Fitting a nanobody to a bacterial methionine-tRNA ligase

A protein surface rich in charged and polar groups is already well served by water, and a binder has to compensate for the water it displaces. The site considered here, on a bacterial methionine-tRNA ligase, poses this problem. Its strands and loops present several acidic side chains, a few lysines, exposed backbone and a small nonpolar patch. The binder is a nanobody of 115 residues. All structures and outcomes described here are computed, and none comes from a laboratory measurement.

The target sequence is: MNVEFEDLQKLEIRAGTIVLCENVKDSDKLLRLKVDFGGGETRTVFTGMAKWYKPKDLEGMQTIFLINIKPRKMMGEESRGMILAFDTPNDGKPVFLIPKDNAENGWRLI

The starting nanobody is: QVQLQESGGGLVQAGGSLRLSCAASGSIISDYVITWYRQAPGKQREWVATMAPNGRTNYASSVEGRFTLSRDNAKNTVYLQMNSLKPEDTAVYYCNLYNKDGEYWGQGTQVTVSS

A model of the two together, with the target as the first chain:
């Protein structure tokens, strides 16, 4: 089924830099990210990528996030966004997207 | 207790250079994600550059090619080399260290670029 252009515009997808990534106590699946979208006030984002990635693999990376997804509680803390990546076959390692050229944190994907 | 001291700011003419320093005590700087932010009067604070513990760097589009982030682990100090400065770079610059043990900010150093 085709989508309308207005459907794409509902998604707020922005560049952000991961300024902290850490394993989550009592979870073997979650990474906790602190993501800067331009002002130094970080947003907490959880992702289920600990199987494939260590914190050092993600720290300092600028990538894209859906930031207007409904917040969810994860391990007693609110997740306020979703890191975006390509899915891979057979429960394989997700692949991140990075800007080809440098971007400002907070720039919106169009 | 981790403490950060920024230095190296000042007044410079457009096209000039400055090197900012952020000296840390009470911690090992290479264990942190290191970020520089800046805030111009009346504007929101903005991200400038980030260095991961493994040394990977990323820069804001507005400073790419002009600013270089580096660190000296023996001196426990991070540097921001700022070349080809523009009046738009005028701001207070803040050093930030962040890891599992906490987030720490310096007090800021003023950079003023005159036309």
């Amino acid at each position: 089924m085709n989508v309308e252009f207005e459907d794409l515009q509902k998604l707020e997808i922005r560049a952000g830099t991961i300024v902290l990534c850490e394993n989550v106590k009592d979870s073997d699946k979650l990474l906790r990210l602190k993501v800067d979208f331009g002002g130094g006030e970080t947003r907490t984002v959880f992702t289920g990528m600990a199987k494939w990635y260590k914190p050092k693999d993600l720290e300092g990376m600028q990538t894209i996030f859906l930031i207007n997804i409904k917040p969810r509680k994860m391990m007693g803390e609110e997740s306020r966004g979703m890191i975006l990546a390509f899915d891979t076959p057979n429960d394989g390692k997700p692949v991140f997207l990075i800007p080809k050229d440098n971007a400002e944190n907070g720039w919106r994907l169009i | 207790q981790v403490q950060l001291q920024e230095s190296g700011g000042g007044l410079v003419q457009a096209g000039g250079s400055l090197r900012l320093s952020c000296a840390a005590s009470g911690s090992i700087i290479s264990d942190y994600v290191i970020t520089w932010y800046r805030q111009a009067p009346g504007k929101q604070r903005e991200w400038v550059a980030t260095m991961a513990p493994n040394g990977r760097t990323n820069y804001a589009s507005s400073v790419e090619g002009r600013f270089t982030l580096s660190r000296d682990n023996a001196k426990n100090t991070v540097y921001l080399q700022m070349n080809s400065l523009k009046p738009e770079d005028t701001a207070v610059y803040y050093c930030n260290l962040y890891n599992k043990d906490g987030e720490y900010w310096g007090q800021g150093t003023q950079v003023t670029v005159s036309s």

Residues are numbered sequentially along each chain, without an antibody numbering scheme. At the start, the binder's V33 in CDR1 and Y98 in CDR3 lie against the target's V19, while CDR2 meets the target around E59 and G60. The nanobody's framework also takes part, touching the target's G38 to G40 and N102 to W107. Each step makes one replacement in the reference, meaning the best design so far, and compares the variant with it.

The first step replaces N with D at position 54, in CDR2, and gives a better predicted binder. Both side chains only graze the target's K56. The new negative charge may suit the neighborhood of that lysine, but no salt bridge forms, and the visible changes lie elsewhere. The binder's R56 gains a hydrogen bond to the backbone of the target's K56, its Q44 settles against G39, and its R45 pairs backbone to backbone with G40. Meanwhile the binder's Y37 leaves the target's D36, G39 and G40. The benefit may therefore come from a small shift in how the nanobody sits. The D54 variant becomes the reference.

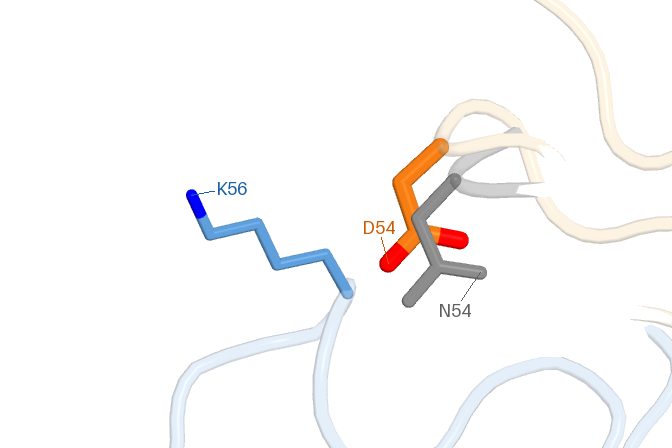
N to D at binder position 54 beside the target's K56, with the old side chain in gray, the new one in orange and the target's residues in blue. In every panel, a dashed line is a polar contact in that particular model; the description keeps to bonds found in a majority of the models.

Replacing N with L at position 58, also in CDR2, yields a far poorer predicted binder. The asparagine forms hydrogen bonds to the target's G60 backbone and to N102, linking two parts of the site. Leucine is similar in size but can form neither bond, and the variant has no reliable placement on the target. The polar amide seems to be what matters, and N58 stays.

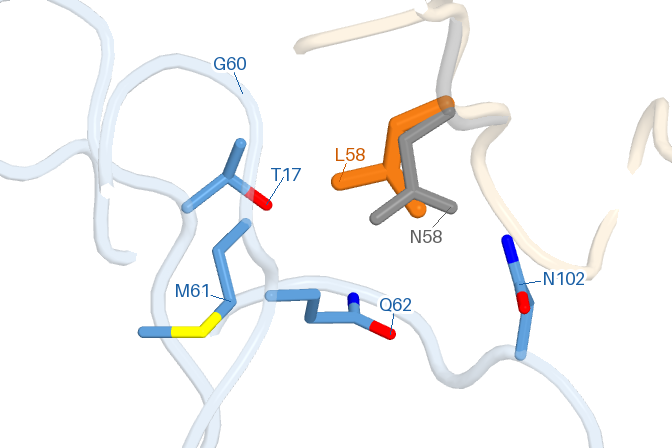
N to L at position 58, with the variant laid onto the earlier pose, near the target's T17, G60, M61, Q62 and N102.

With V changed to P at position 33, in CDR1, the design is a much poorer predicted binder. Valine rests on the target's V19, L20 and E59, matching a nonpolar side chain to a largely nonpolar patch. Proline is also nonpolar, but its ring restricts the backbone and removes an amide hydrogen. This may distort the loop, since no dependable bound structure emerges. The valine is kept.

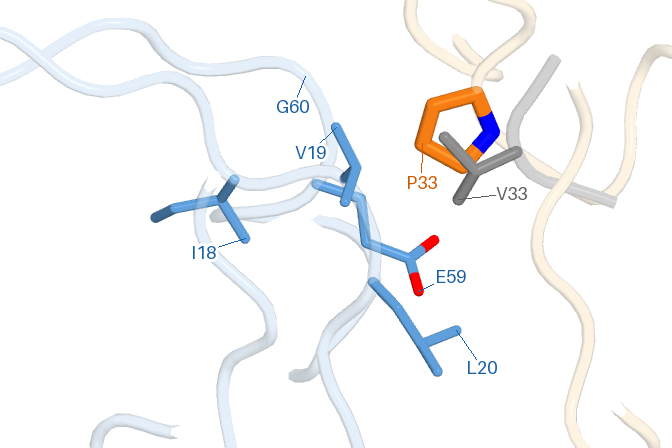
V to P at position 33, shown with the target's I18, V19, L20, E59 and G60.

The next step, P to R at position 53 in CDR2, produces a better predicted binder. Proline simply lies against the target's E59. Arginine forms a salt bridge with that glutamate and reaches the backbone of the target's C21 with a hydrogen bond. Its own backbone, which now has an amide hydrogen, also bonds to E59. A long, positive hydrogen-bond donor appears well matched to this acidic spot, and the reference now carries R53 along with D54.

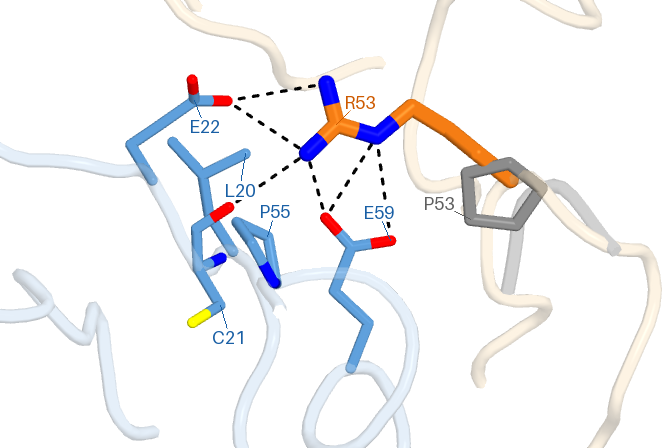
P to R at position 53, among the target's L20, C21, E22, P55 and E59.

A poorer predicted binder results from N to D at position 99, in CDR3. Either residue makes only glancing contact with the target's L20 and E22. A negative charge near E22 could be unfavorable, but the contacts are unchanged and do not establish a cause. The reference keeps N99.

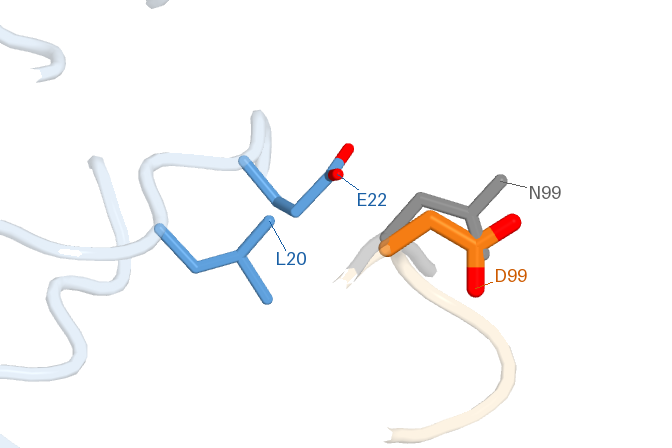
N to D at position 99, next to the target's L20 and E22.

Changing A to T at position 52, in CDR2, makes a far poorer predicted binder. Alanine and threonine both sit against the target's E59, so no lost contact accounts for the drop. Threonine branches close to the backbone, and its extra bulk may crowd the glutamate with which the binder's R53 pairs. The replacement is discarded.

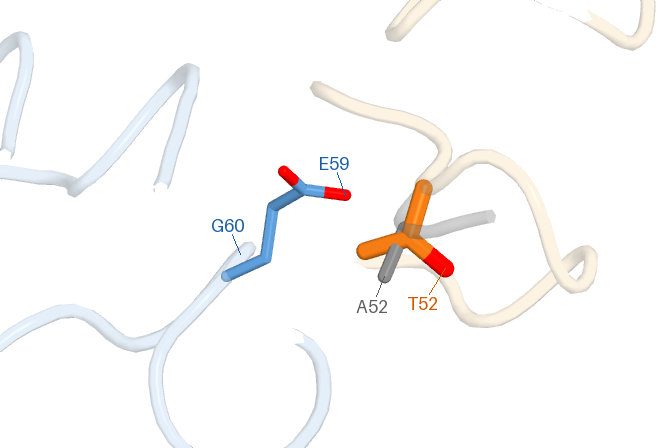
A to T at position 52, with the target's E59 and G60.

The variant with N replaced by Q at position 99 is a poorer predicted binder. Glutamine keeps the neutral amide and adds one methylene group, yet it still only brushes the target's L20 and E22. Charge cannot explain both this result and the one with aspartate. Asparagine may suit the local shape of CDR3, although the contacts give no evidence either way, and it remains in place.

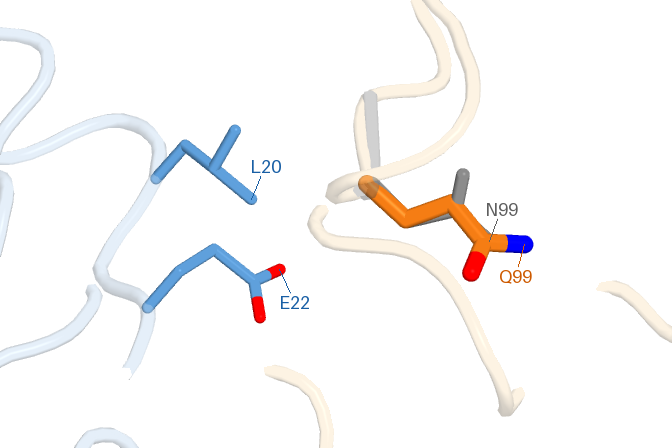
N to Q at position 99, beside the target's L20 and E22.

Replacing Y with Q at position 59, in CDR2, gives a comparable predicted binder. This residue bonds to the target's N102 through its backbone, and glutamine does so just as tyrosine does. The aromatic ring apparently contributes little to the interface. With nothing gained, the reference retains Y59.

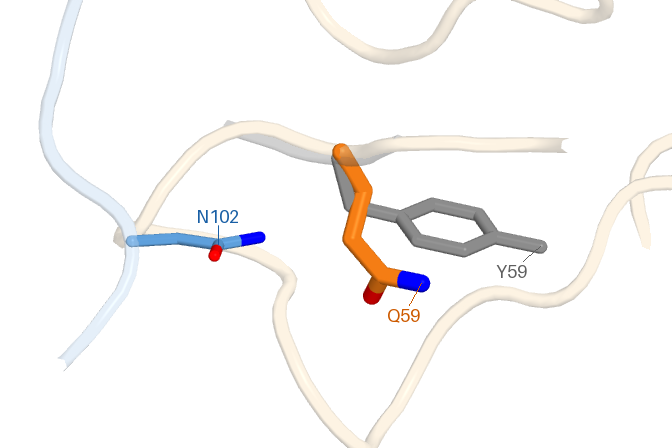
Y to Q at binder position 59, near the target's N102.

After Y to D at position 98, in CDR3, the design is neither a better nor a poorer predicted binder. Tyrosine lies across the target's V19, L20 and K34. Aspartate gives up that packing for a salt bridge with K34, and the binder's E103 forms another with the same lysine. The new charge pairs plausibly offset the lost nonpolar contact, so two quite different chemistries serve about equally. Y98 stays in the reference.

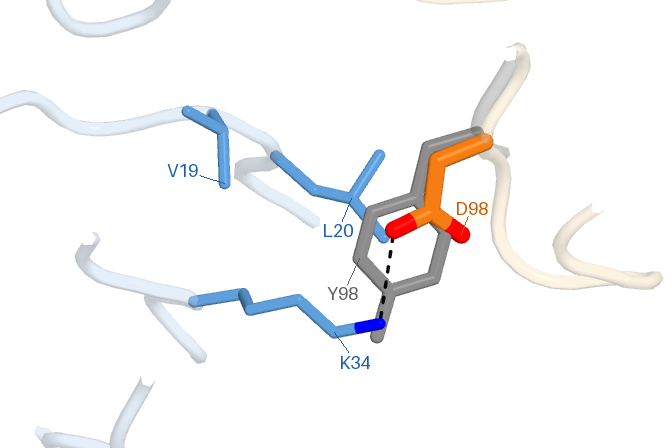
Y to D at position 98, with the target's V19, L20 and K34.

The replacement of A with G at position 52 leaves an essentially equivalent predicted binder. Without the methyl group, the residue scarcely reaches the target's E59. The binder's D54 now rests on the target's K56, and its R56 bonds to the backbone of D57, while its Q44 and R45 lose hydrogen bonds to the backbone of G39 and G40. These changes seem to cancel. Taken with the threonine result, this suggests that position 52 tolerates less bulk more readily than more. Alanine is retained.

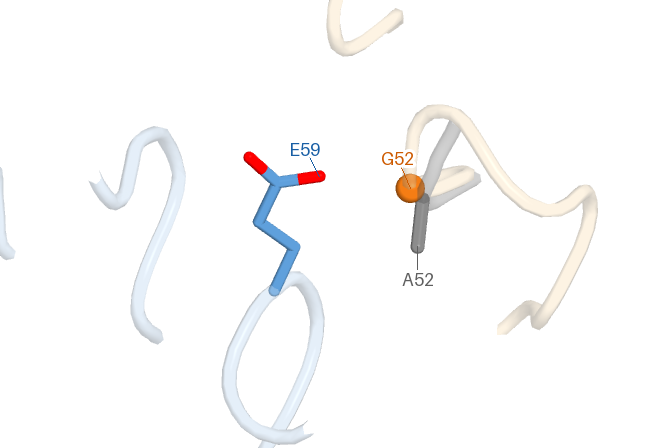
A to G at position 52, next to the target's E59.

Exchanging K for R at position 100, in CDR3, gives a much poorer predicted binder. Lysine hardly meets the target's E22, whereas arginine lies against it, forms a salt bridge with it and bonds to the backbone of N23. However, arginine also brings its positive charge close to the target's R32. That repulsion, or strain in reaching the new partners, may outweigh the added bonds. A salt bridge has to be judged together with its surroundings, and K100 is kept.

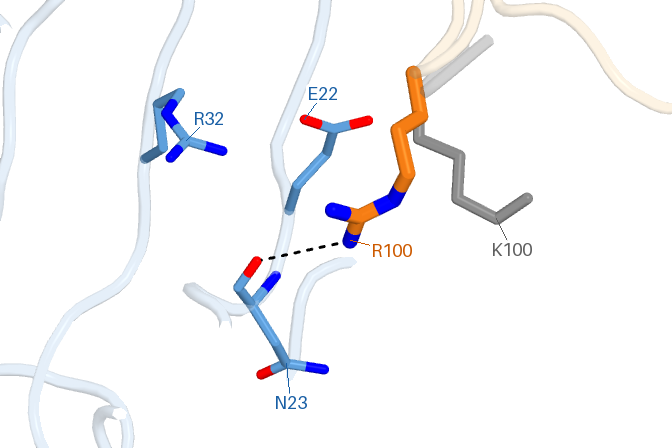
K to R at position 100, among the target's E22, N23 and R32.

With K changed to H at position 100, the variant is about as good a predicted binder as the reference. Histidine is shorter and mostly uncharged. It forms a hydrogen bond to the target's E22 through its backbone and shows no charge conflict with R32. A positive charge thus seems dispensable here, but removing it brings no advantage, and the reference is unchanged.

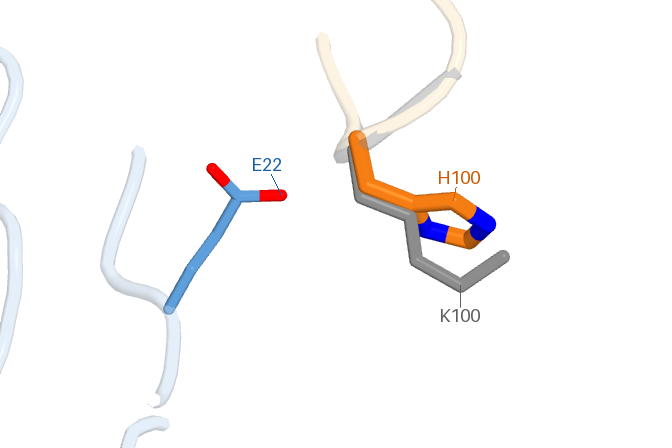
K to H at position 100, beside the target's E22.

R to L at position 53 leads to a far poorer predicted binder, one that cannot be placed on the target with confidence. Leucine can neither pair with the charge of the target's E59 nor bond to the C21 backbone. The earlier proline also lacks these abilities and still gives a bound structure, so lost bonds are probably only part of the story. Leucine may also put unwelcome nonpolar bulk among polar groups. R53 remains.

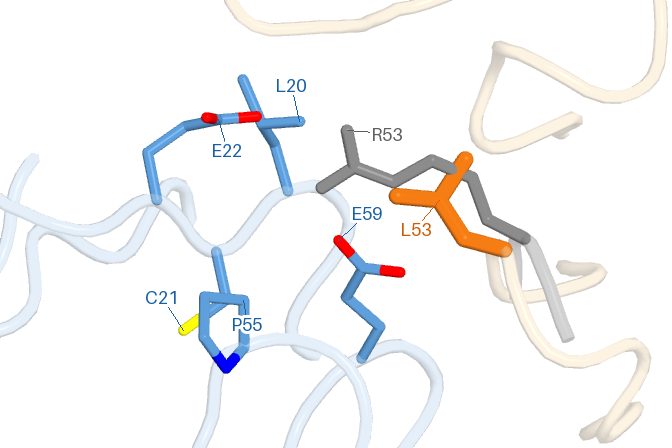
R to L at position 53, with the variant laid onto the earlier pose, near the target's L20, C21, E22, P55 and E59.

The design is a much poorer predicted binder when R is replaced with G at position 56, in CDR2. The binder's arginine donates hydrogen bonds to the backbone of the target's K56 and E59. Glycine removes both and may loosen the loop as well, and no convincing complex is predicted. The arginine, which appears to help fasten CDR2 to the target, is retained.

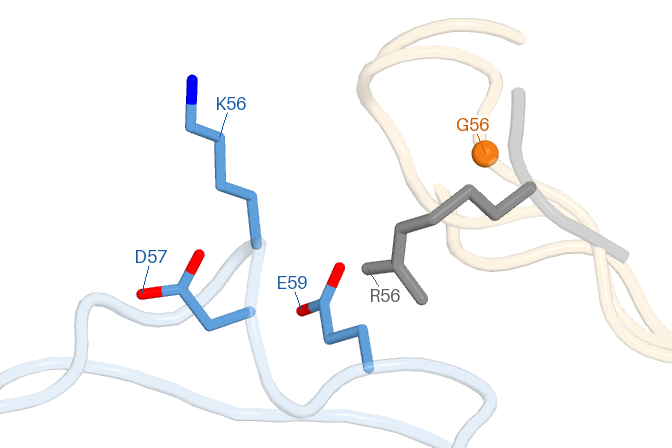
R to G at binder position 56, with the target's K56, D57 and E59.

Replacing T with V at position 50, in CDR2, makes a better predicted binder. In the reference, threonine lies loosely near the target's T17, I18, V19 and G60, and forms no hydrogen bond to them. Valine has nearly the same shape, with a methyl group in place of the hydroxyl, and fits against G60. The likely benefit is closer packing without the cost of shielding an unpaired polar group from water. V50 joins R53 and D54 in the reference.

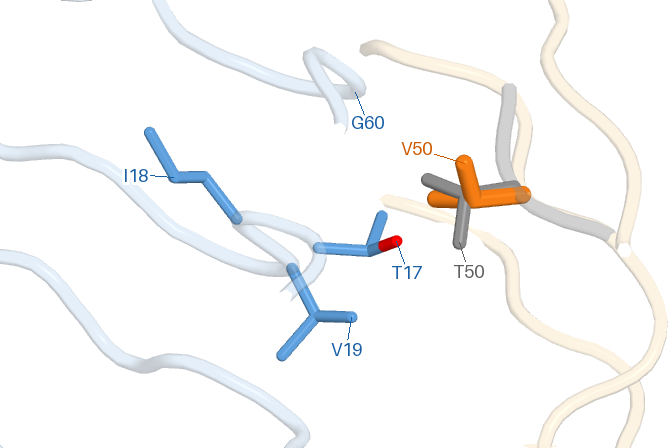
T to V at position 50, among the target's T17, I18, V19 and G60.

Tried on the reference that contains V50, N to D at position 99 gives a similar predicted binder. As before, both residues are only marginally in contact with the target's L20 and E22. The earlier penalty does not recur, and the contacts do not explain why, which cautions against drawing a firm rule from one comparison at the edge of an interface. N99 is kept.

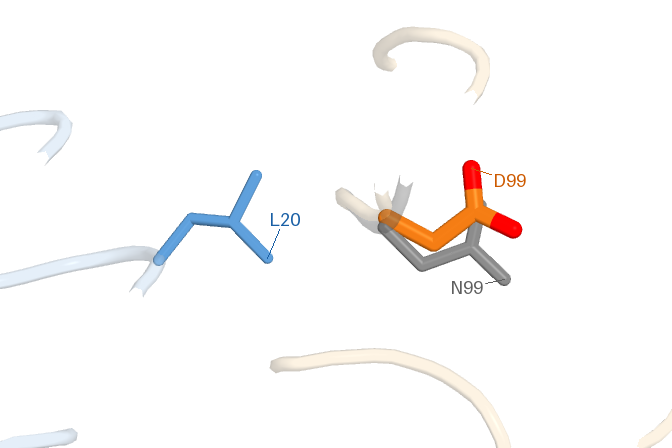
N to D at position 99 in the V50 design, next to the target's L20.

Changing R to H at position 56 produces a poorer predicted binder. Histidine preserves the hydrogen bond to the backbone of the target's E59 but loses the one to K56, and the binder's R45 loses its backbone pairing with G39. The order of arginine, histidine and glycine is consistent with a need for a side chain long enough to donate to both backbone sites. R56 stays.

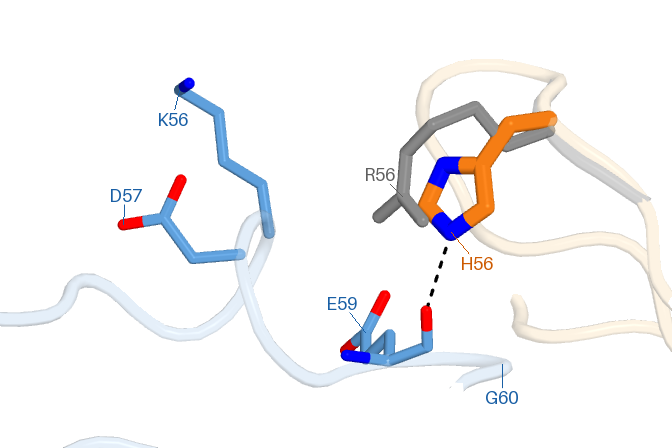
R to H at binder position 56, with the target's K56, D57, E59 and G60.

The best design overall carries three replacements, all in CDR2: T to V at position 50, P to R at position 53 and N to D at position 54. It is a far better predicted binder than the starting nanobody, and its interface is modelled with confidence.

Its sequence is: QVQLQESGGGLVQAGGSLRLSCAASGSIISDYVITWYRQAPGKQREWVAVMARDGRTNYASSVEGRFTLSRDNAKNTVYLQMNSLKPEDTAVYYCNLYNKDGEYWGQGTQVTVSS

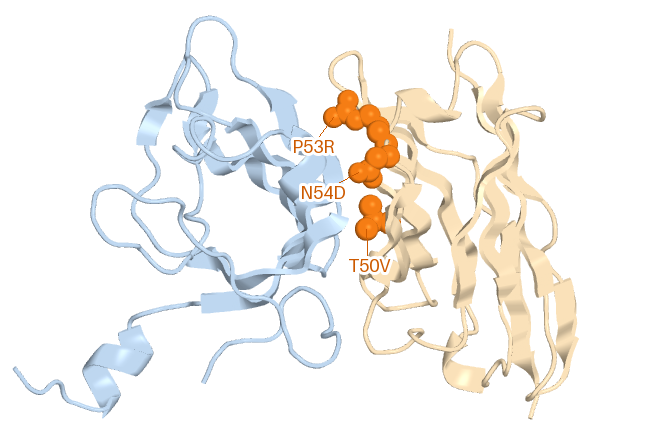
The final complex, with the target in pale blue, the binder in pale orange and the side chains that differ from the start as orange spheres.

For this target, the predictions favor a CDR2 that combines polar bonds with small, close-fitting side chains. They favor arginine at binder position 53 for the target's E59 and C21, arginine at 56 for the backbone of K56 and E59, and asparagine at 58 for G60 and N102. Valine suits position 50, against the target's G60, and position 33, against V19 and L20. Position 52 is best kept as small as alanine or glycine, and aspartate is preferred to asparagine at 54, perhaps indirectly. The binder's Q44, R45, W47, S61 and S62 add framework contacts, although no step tests their importance.

There is more latitude at binder position 59, which acts through its backbone, and at 98, where either aromatic packing or an acid paired with the target's K34 serves. Neither alternative tried at 99 improves on asparagine. The predictions weigh most heavily against removing the hydrogen-bonding side chains at 53, 56 or 58, introducing proline at 33, adding branched bulk at 52, and placing arginine at 100, where reaching the target's E22 also means approaching its R32.